Scientist: The target is an SH3 domain-containing protein from Enterobacterales: MNKLLTSLSILLFASYSYANNTNHISDNIKYGPLTEEEEVAVKSWVSNALKDGDSAKFKLGDKVISINGEPEPVYCGLVNAKNSYGAYSGWVIFKSFVARNAYGKIIAPVEIGIKHGDDPAMQIGDGKIFEKVLFDMCLEKGFFKGNYLNKELIGEKKN

The starting design is this 91-residue minibinder: MFFAEMTPEDLLEELEALGVDLDNIIELREFLHSMSEVDQRVIKYYLEEDEYEDALKFAERRRPRAYRRLKKKFKSPEELAFVVYVILVLS

The two are predicted to dock like this:
């Protein structure tokens, strides 16, 4: 009984996703500029996710256009804002999801690759796992290829 | 045992051997899918590095009430971590 149910559940999930994603990522990725509305939304949502968002500086490259001609809703870039000492501490990754909400407004919910002092989950480990995960997810979508951005934020030498 | 060394077939065989209630697997899947894709990847990364304590601590800090309810439905932290990994790899 458990074997049948487990096998059916996994067949439904495992076969559906994996082959298509691999084939599409490697081919025919195109890039285009953010619209003004998209840029405003991205900057606003990133700034609001930071303690000192008013100080934020941005490196925003082109968005990704998927093989079917629709913009990729994931959008990644770099942000640099003042730390608690009032100094800019370096560029960090953000990963946003750019979409129109039910009211037609562009929104850009975001994850930023820095520790949030009020987020207990972000205090686990050495604090670099989250940025590594964001980089990998952004890379899978076509961002940061061809050294769009400063790799020193990602490839800090631990080895 | 390092989870990342297990094939999908190995994962399925071990899951069947554990005999975990299907309703508990479904509830755990819903819990995990309530988190962002980034958070799910973070948990999976810790499990692949054989850091299951950090993976579960991360999940607990994201959803402490739901985590405490779910924890009671599994025999051990190790069993819970394994089922989490199976869900994240195969869903």
């Amino acid at each position: 009984m458990n074997k049948l149910l487990t096998s059916l559940s996994i067949l439904l999930f495992a076969s559906y996703s994996y082959a298509n994603n691999t084939n599409h990522i490697s081919d025919n990725i195109k890039y285009g500029p953010l619209t003004e509305e998209e840029e405003v939304a991205v900057k606003s949502w990133v700034s609001n996710a930071l303690k000192d968002g008013d100080s934020a500086k941005f490196k925003l490259g082109d968005k990704v256009i998927s093989i079917n001609g629709e913009p990729e809703p994931v959008y990644c870039g770099l942000v640099n804002a003042k730390n608690s000492y009032g100094a800019y501490s370096g560029w960090v990754i953000f990963k946003s999801f750019v979409a129109r909400n039910a009211y037609g407004k562009i929104i850009a919910p975001v994850e930023i690759g820095i520790k949030h002092g009020d987020d207990p989950a972000m205090q686990i480990g050495d604090g670099k796992i989250f940025e590594k995960v964001l980089f990998d997810m952004c890379l899978e979508k076509g961002f940061f290829k061809g050294n769009y951005l400063n790799k020193e934020l990602i490839g800090e030498k631990k080895n | 045992m390092f989870f990342a060394e297990m094939t999908p077939e190995d994962l399925l065989e071990e899951l069947e051997a554990l005999g975990v209630d299907l309703d508990n697997i479904i509830e755990l899947r819903e819990f995990l899918h309530s988190m962002s894709e980034v958070d799910q990847r973070v948990i999976k990364y810790y499990l692949e590095e054989d850091e299951y304590e950090d993976a579960l601590k991360f999940a607990e800090r994201r959803r402490p009430r739901a985590y405490r309810r779910l924890k009671k439905k599994f025999k051990s932290p190790e069993e819970l971590a394994f089922v989490v990994y199976v869900i994240l790899v195969l869903s």

How does it sit?

Colleague: Binder helix 3 lies along the target helix bearing I129, F130, V133 and M137, with binder V38 and V42 against that hydrophobic face and R41 forming a salt bridge to target E140. Binder Y46 and helix 4 gather around target I124, while binder R62 pairs with target D119. Structures and binding effects alike are computed predictions, not experimental measurements.

Scientist: Is the L15K/R29S/R41K/L88M version a better binder than the starting design?

Colleague: No, it's predicted to be far poorer, with no reliable pose. Binder R41 lies against target V133 and M137 while reaching E140, and the shorter lysine may not manage both. But binder R29, which grazes target F13, also changes, and replacing L15 and L88, off the interface, could disturb the fold. The starting design remains the working design.

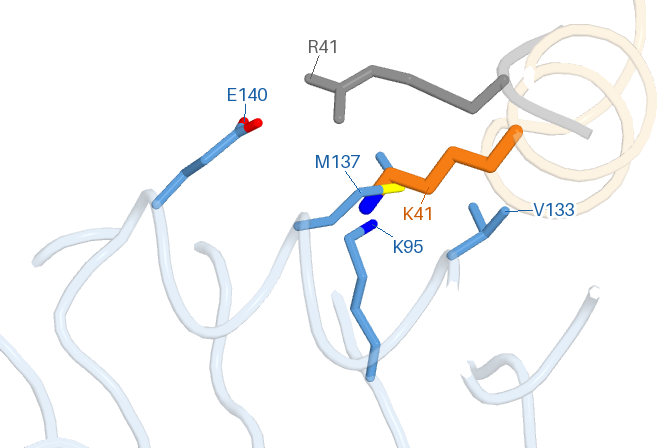
R41K overlaid on the earlier pose near target V133, M137 and E140, with the old side chain gray, the new one orange and target residues blue. In every panel, a dashed line is a polar contact in that particular model; the text goes by what most predictions agree on, which may be fewer bonds.

Scientist: Does D39P/R41L make it a better binder?

Colleague: No, a far worse one in the prediction, again without a dependable pose. Leucine at binder position 41 cannot pair with target E140. Binder D39 only brushes target F130, but proline there could distort helix 3. Neither is kept.

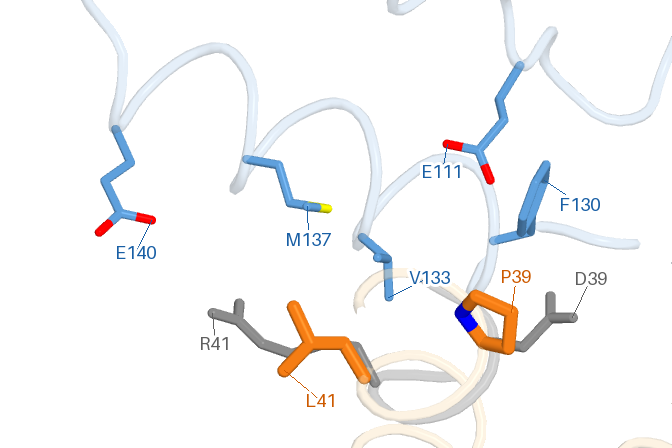
D39P/R41L near target F130, V133, M137 and E140.

Scientist: Could R61H give the binder a tighter hold?

Colleague: Yes, a tighter predicted hold, and it joins the working design. In helix 4, histidine keeps arginine's packing against target P120, A121 and I124, but loses the hydrogen bond to the P120 backbone. A compact ring may suit this nonpolar patch better than a long, charged chain, though no new contact explains the gain.

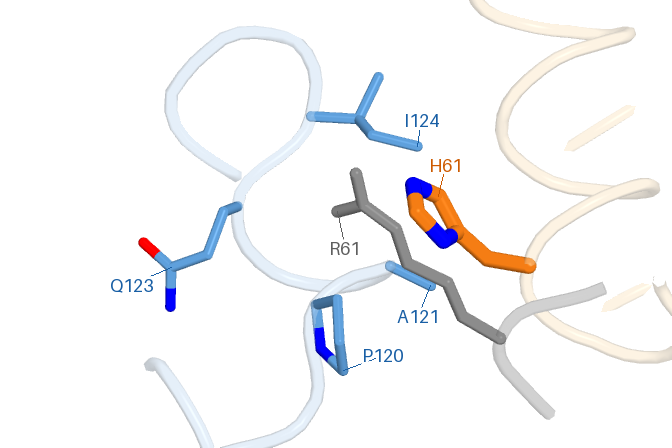
R61H beside target P120, A121 and I124.

Scientist: What would you expect D23S/R62L to do to binding?

Colleague: Probably weaken it greatly, so we leave both out. Leucine at binder position 62 loses the salt bridge to target D119, and neighboring H61 slips off target I124. Binder position 23 has no lasting contact either way, which makes the lost charge pair the likelier cause.

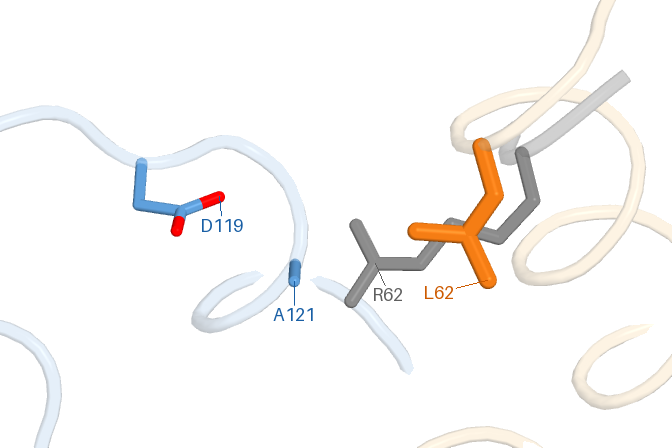
R62L near target D119 and A121.

Scientist: Is the R41L/K57H version better than the working design?

Colleague: No, it's predicted to bind far more poorly. Binder L41 still rests on target V133 and M137, but the E140 salt bridge is gone, suggesting that packing alone isn't enough here. However, H57 in helix 4 also barely reaches target I124, which the lysine lay against, so either mutation could be responsible.

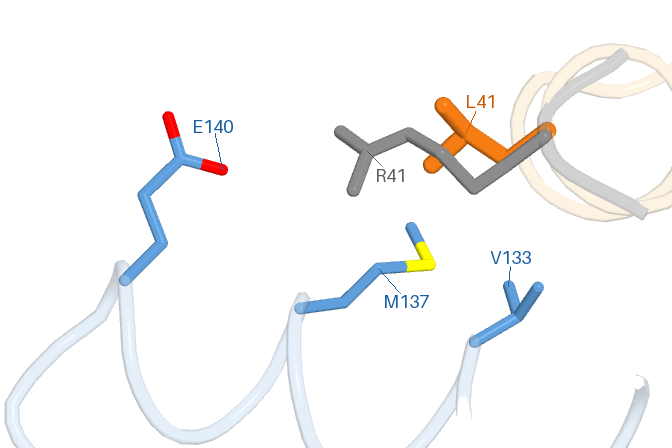
R41L beside target V133, M137 and E140.

Scientist: Does L22Q/D54E improve the binder?

Colleague: No, it comes out worse in the prediction, and both are dropped. Binder position 22, in helix 2, still touches target L8, and position 54, in helix 4, still touches target I124. The contacts don't explain the decline, although polar glutamine may be a poorer partner for leucine.

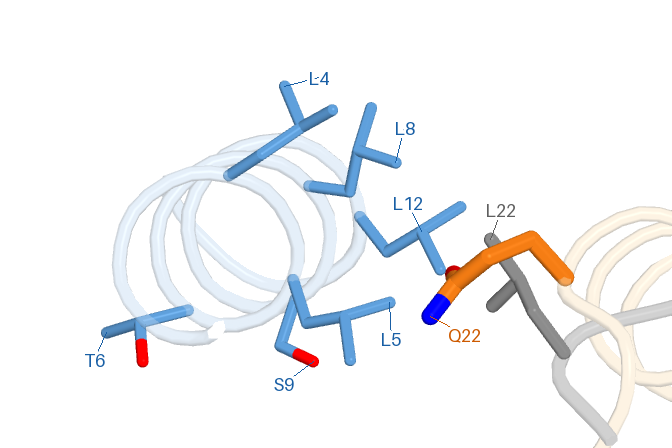
L22Q near target L5, L8 and L12.

Scientist: Could S36K/F58Y tighten the hold?

Colleague: Yes, the modelled hold is tighter, and both go into the working design. Binder S36, in the loop before helix 3, has no stable contact, whereas lysine forms a salt bridge with target E111. Binder Y58 preserves phenylalanine's packing on target A121 and I124. The gain comes even though binder Y45 loses its contacts with target V133 and D136, including a hydrogen bond to the latter. The new charge pair is a plausible reason, but neither mutation appears alone.

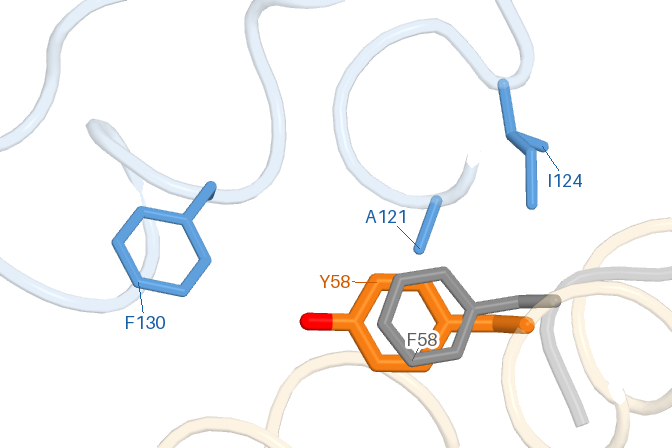
F58Y beside target A121, I124 and F130.

Scientist: What should D54N do to binding strength, if anything?

Colleague: Probably nothing, by the prediction, so the working design stays. Asparagine is about the size of aspartate and sits against target I124 just as it does, suggesting the charge is dispensable. Binder E16 loses contact with target L4 at no evident cost.

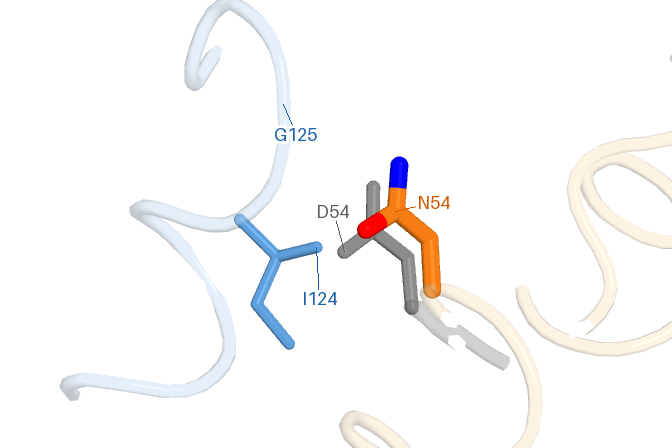
D54N beside target I124 and G125.

Scientist: Is the V42W version a better binder?

Colleague: No, it's predicted to be much poorer, with no convincing pose. Binder V42 fits against target F130 and V133 in the middle of the helix 3 interface. Tryptophan is presumably too bulky for that space, so valine stays.

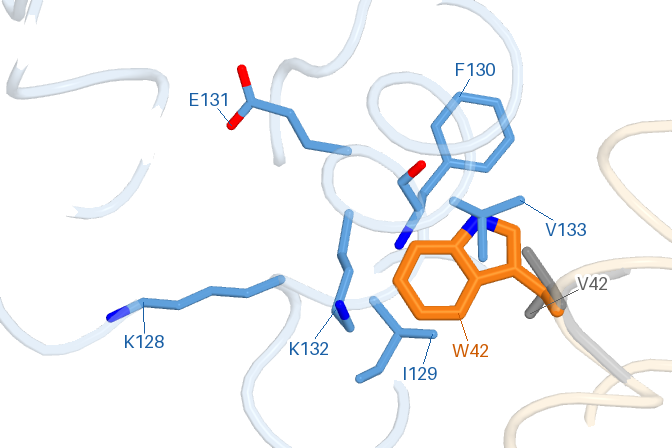
V42W overlaid on the earlier pose near target I129, F130 and V133.

Scientist: Does I25L/R29D/E37A/K57F make for a better binder?

Colleague: No, a far worse one as modelled, and its placement is uncertain. In the working design, binder I25 and R29 touch target L12, with R29 hydrogen bonding to its backbone, which an aspartate side chain is ill suited to do. Binder E37 rests on target M137, and K57 on target I124. With all these sites altered, the blame can't be assigned.

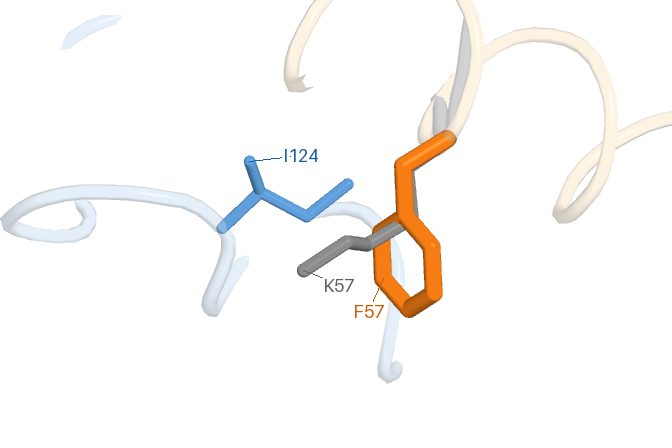
K57F overlaid on the earlier pose beside target I124.

Scientist: Could Y46W/D54N/A55G/I87V give a tighter hold?

Colleague: Yes, the predicted hold tightens, and this becomes the working design. Binder W46, in helix 3, gives up tyrosine's hydrogen bond to the target I124 backbone, but keeps the packing on I124 and I129 and adds G125. Binder N54 stays on target I124, position 55 remains off the interface, and V87 loses isoleucine's contact with target F13. Since D54N alone changes little, the broader ring is an appealing explanation, though it isn't isolated.

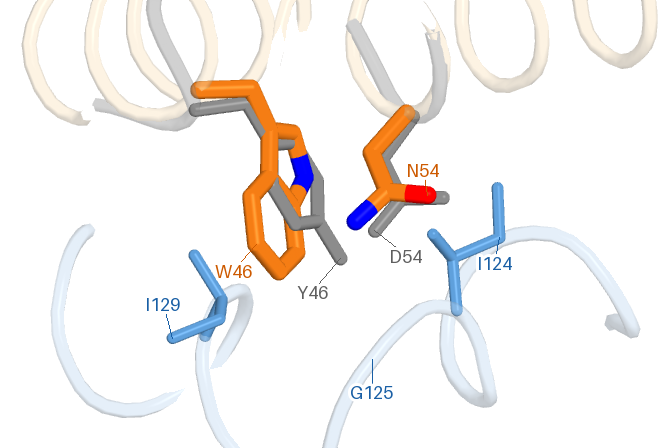
Y46W and D54N around target I124, G125 and I129.

Scientist: What do you expect from P64E?

Colleague: Probably no change in predicted binding. Binder position 64, in helix 5, makes no sustained target contact as either proline or glutamate, so the added charge has no apparent partner. We keep proline.

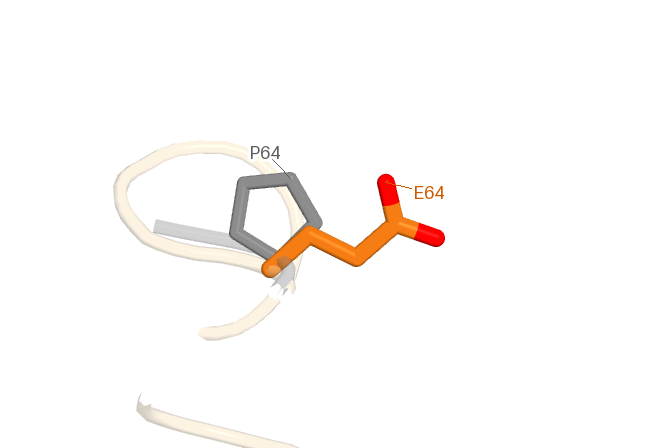
P64E, with no target residue close enough to draw.

Scientist: Is the E16L/V38A/Y45W/S91G version better than the working design?

Colleague: No, it's computed to be far poorer, with no trustworthy pose. Binder V38 nestles among target E111, F130, L134 and M137, where alanine could leave a gap. Tryptophan might also crowd target I129 and K132, where binder Y45 lies. Binder E16 touches target M1 and L5, and S91 skims target L12. The helix 3 mutations are my main suspects, but that is inference.

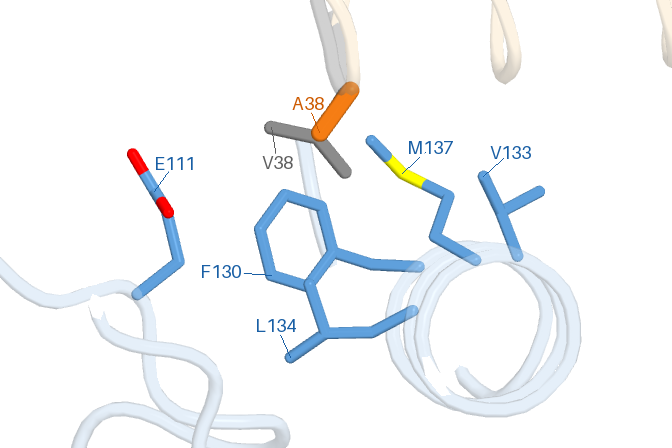
V38A overlaid on the earlier pose among target E111, F130, L134 and M137.

Scientist: Does L22N/E37Y/Y45V/K57L make it a better binder?

Colleague: No, a much worse one by prediction, and the pose is unresolved. Valine at binder position 45 would offer target I129 and K132 much less surface than tyrosine. Yet binder E37 on target M137, K57 on target I124, and L22, just grazing target L8, change too, so the cause stays open. None is carried forward.

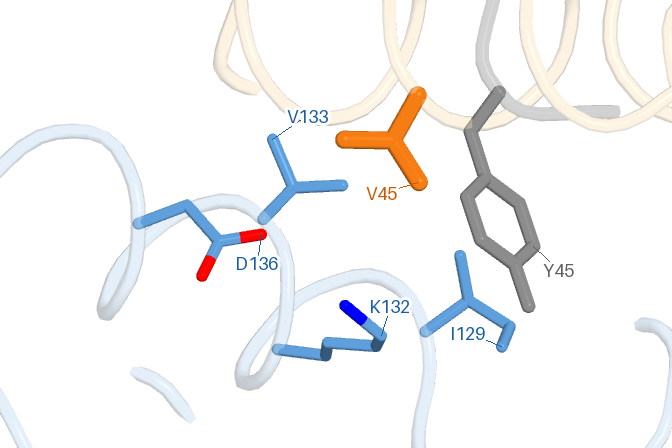
Y45V overlaid on the earlier pose near target I129, K132 and V133.

Scientist: Could E16A/I25Q tighten the hold?

Colleague: No, the predicted hold stays similar, and we keep the working design. Alanine at binder position 16 loses the contacts with target M1 and L5, and binder P8 leaves target Y16. Binder position 25 by now has no persistent contact as either residue. These helix 1 contacts with the target's N-terminal stretch seem to contribute little.

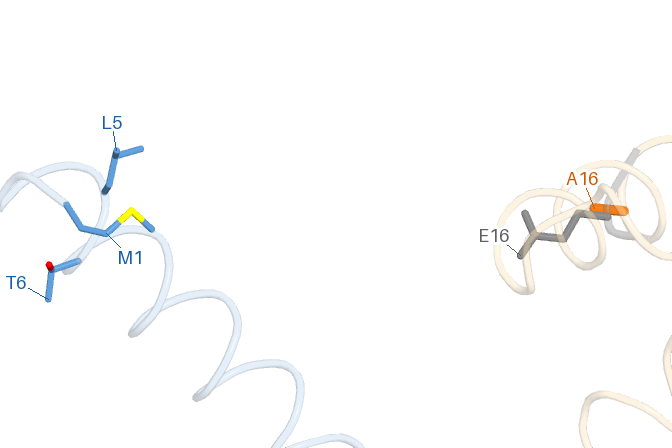
E16A near target M1, L5 and T6.

Scientist: What would L22W/E37Q/N54D/Y58D do to binding?

Colleague: Probably weaken it severely, and no credible pose is predicted. Y58D replaces the binder's ring against target A121 and I124 with a short, charged group, a likely mismatch for that nonpolar surface. N54D, also by target I124, reverses a swap that made little difference alone. The mutations at binder L22, near target L8, and E37, on target M137, could contribute as well. All are set aside.

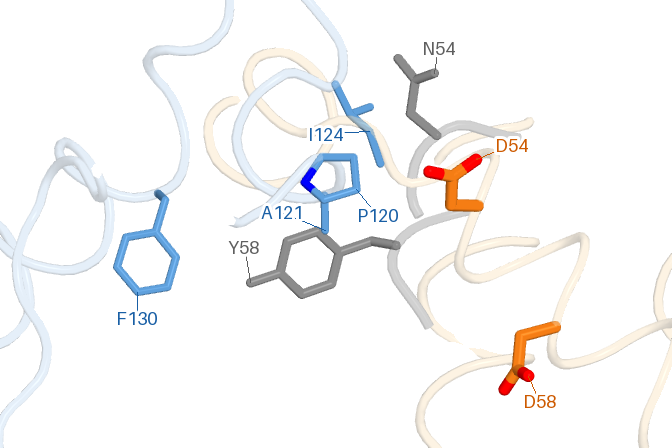
Y58D and N54D overlaid on the earlier pose near target P120, A121, I124 and F130.

Scientist: Is the M1S/F2N version a better binder?

Colleague: No, they're predicted to be on par, so the working design stands. These positions at the binder's N-terminus don't engage the target before or after, which fits the lack of effect.

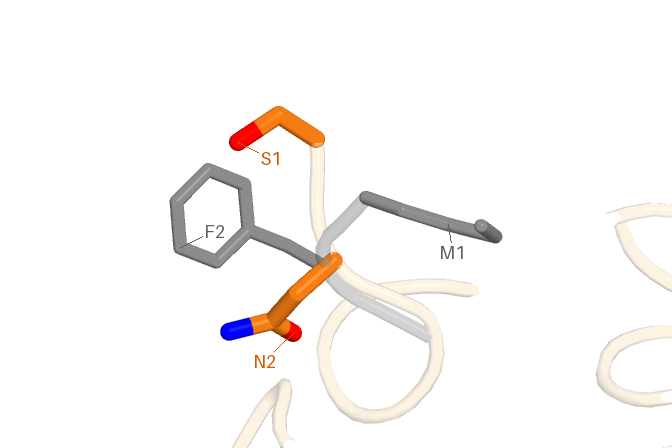
M1S/F2N with the old binder overlaid on the new pose and no target residue close enough to draw.

Scientist: Which design is best overall?

Colleague: The one carrying S36K/Y46W/D54N/A55G/F58Y/R61H/I87V. It has a confidently modelled interface and is predicted to bind far better than the start.

Its sequence is: MFFAEMTPEDLLEELEALGVDLDNIIELREFLHSMKEVDQRVIKYWLEEDEYENGLKYAEHRRPRAYRRLKKKFKSPEELAFVVYVVLVLS

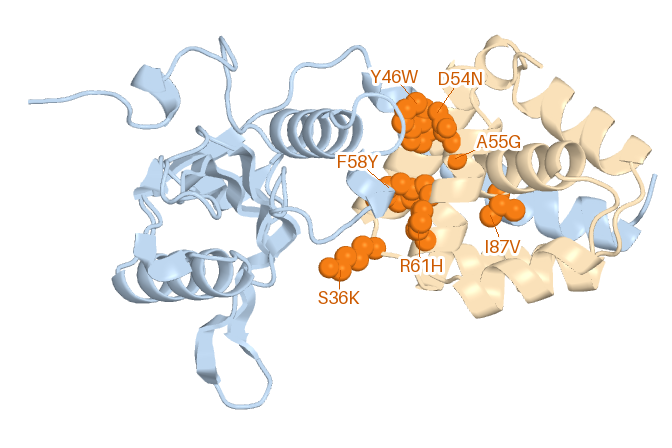
The final complex, with the target pale blue, the binder pale orange and side chains that differ from the start as orange spheres.

Scientist: So what does this target want from a binder?

Colleague: The predictions favor a close hydrophobic fit edged by positive charges. Binder helix 3 supplies compact valines at 38 and 42 against the target's F130, V133, L134 and M137 face, and Y45 against target I129 and K132. Around target P120 to G125, the best design uses rings: W46, Y58 and H61, of which only the histidine's benefit is isolated. Binder K36, R41 and R62 pair with target E111, E140 and D119, respectively.

The clearest thing to avoid is tryptophan-sized bulk at binder position 42. Replacing R41 or R62, shrinking V38, swapping out E37, Y45 or K57, and putting aspartate at 58 all accompany large predicted losses, though always alongside other mutations. Binder position 54 accepts aspartate or asparagine, while the N-terminus, position 64 and the helix 1 contacts appear to matter little.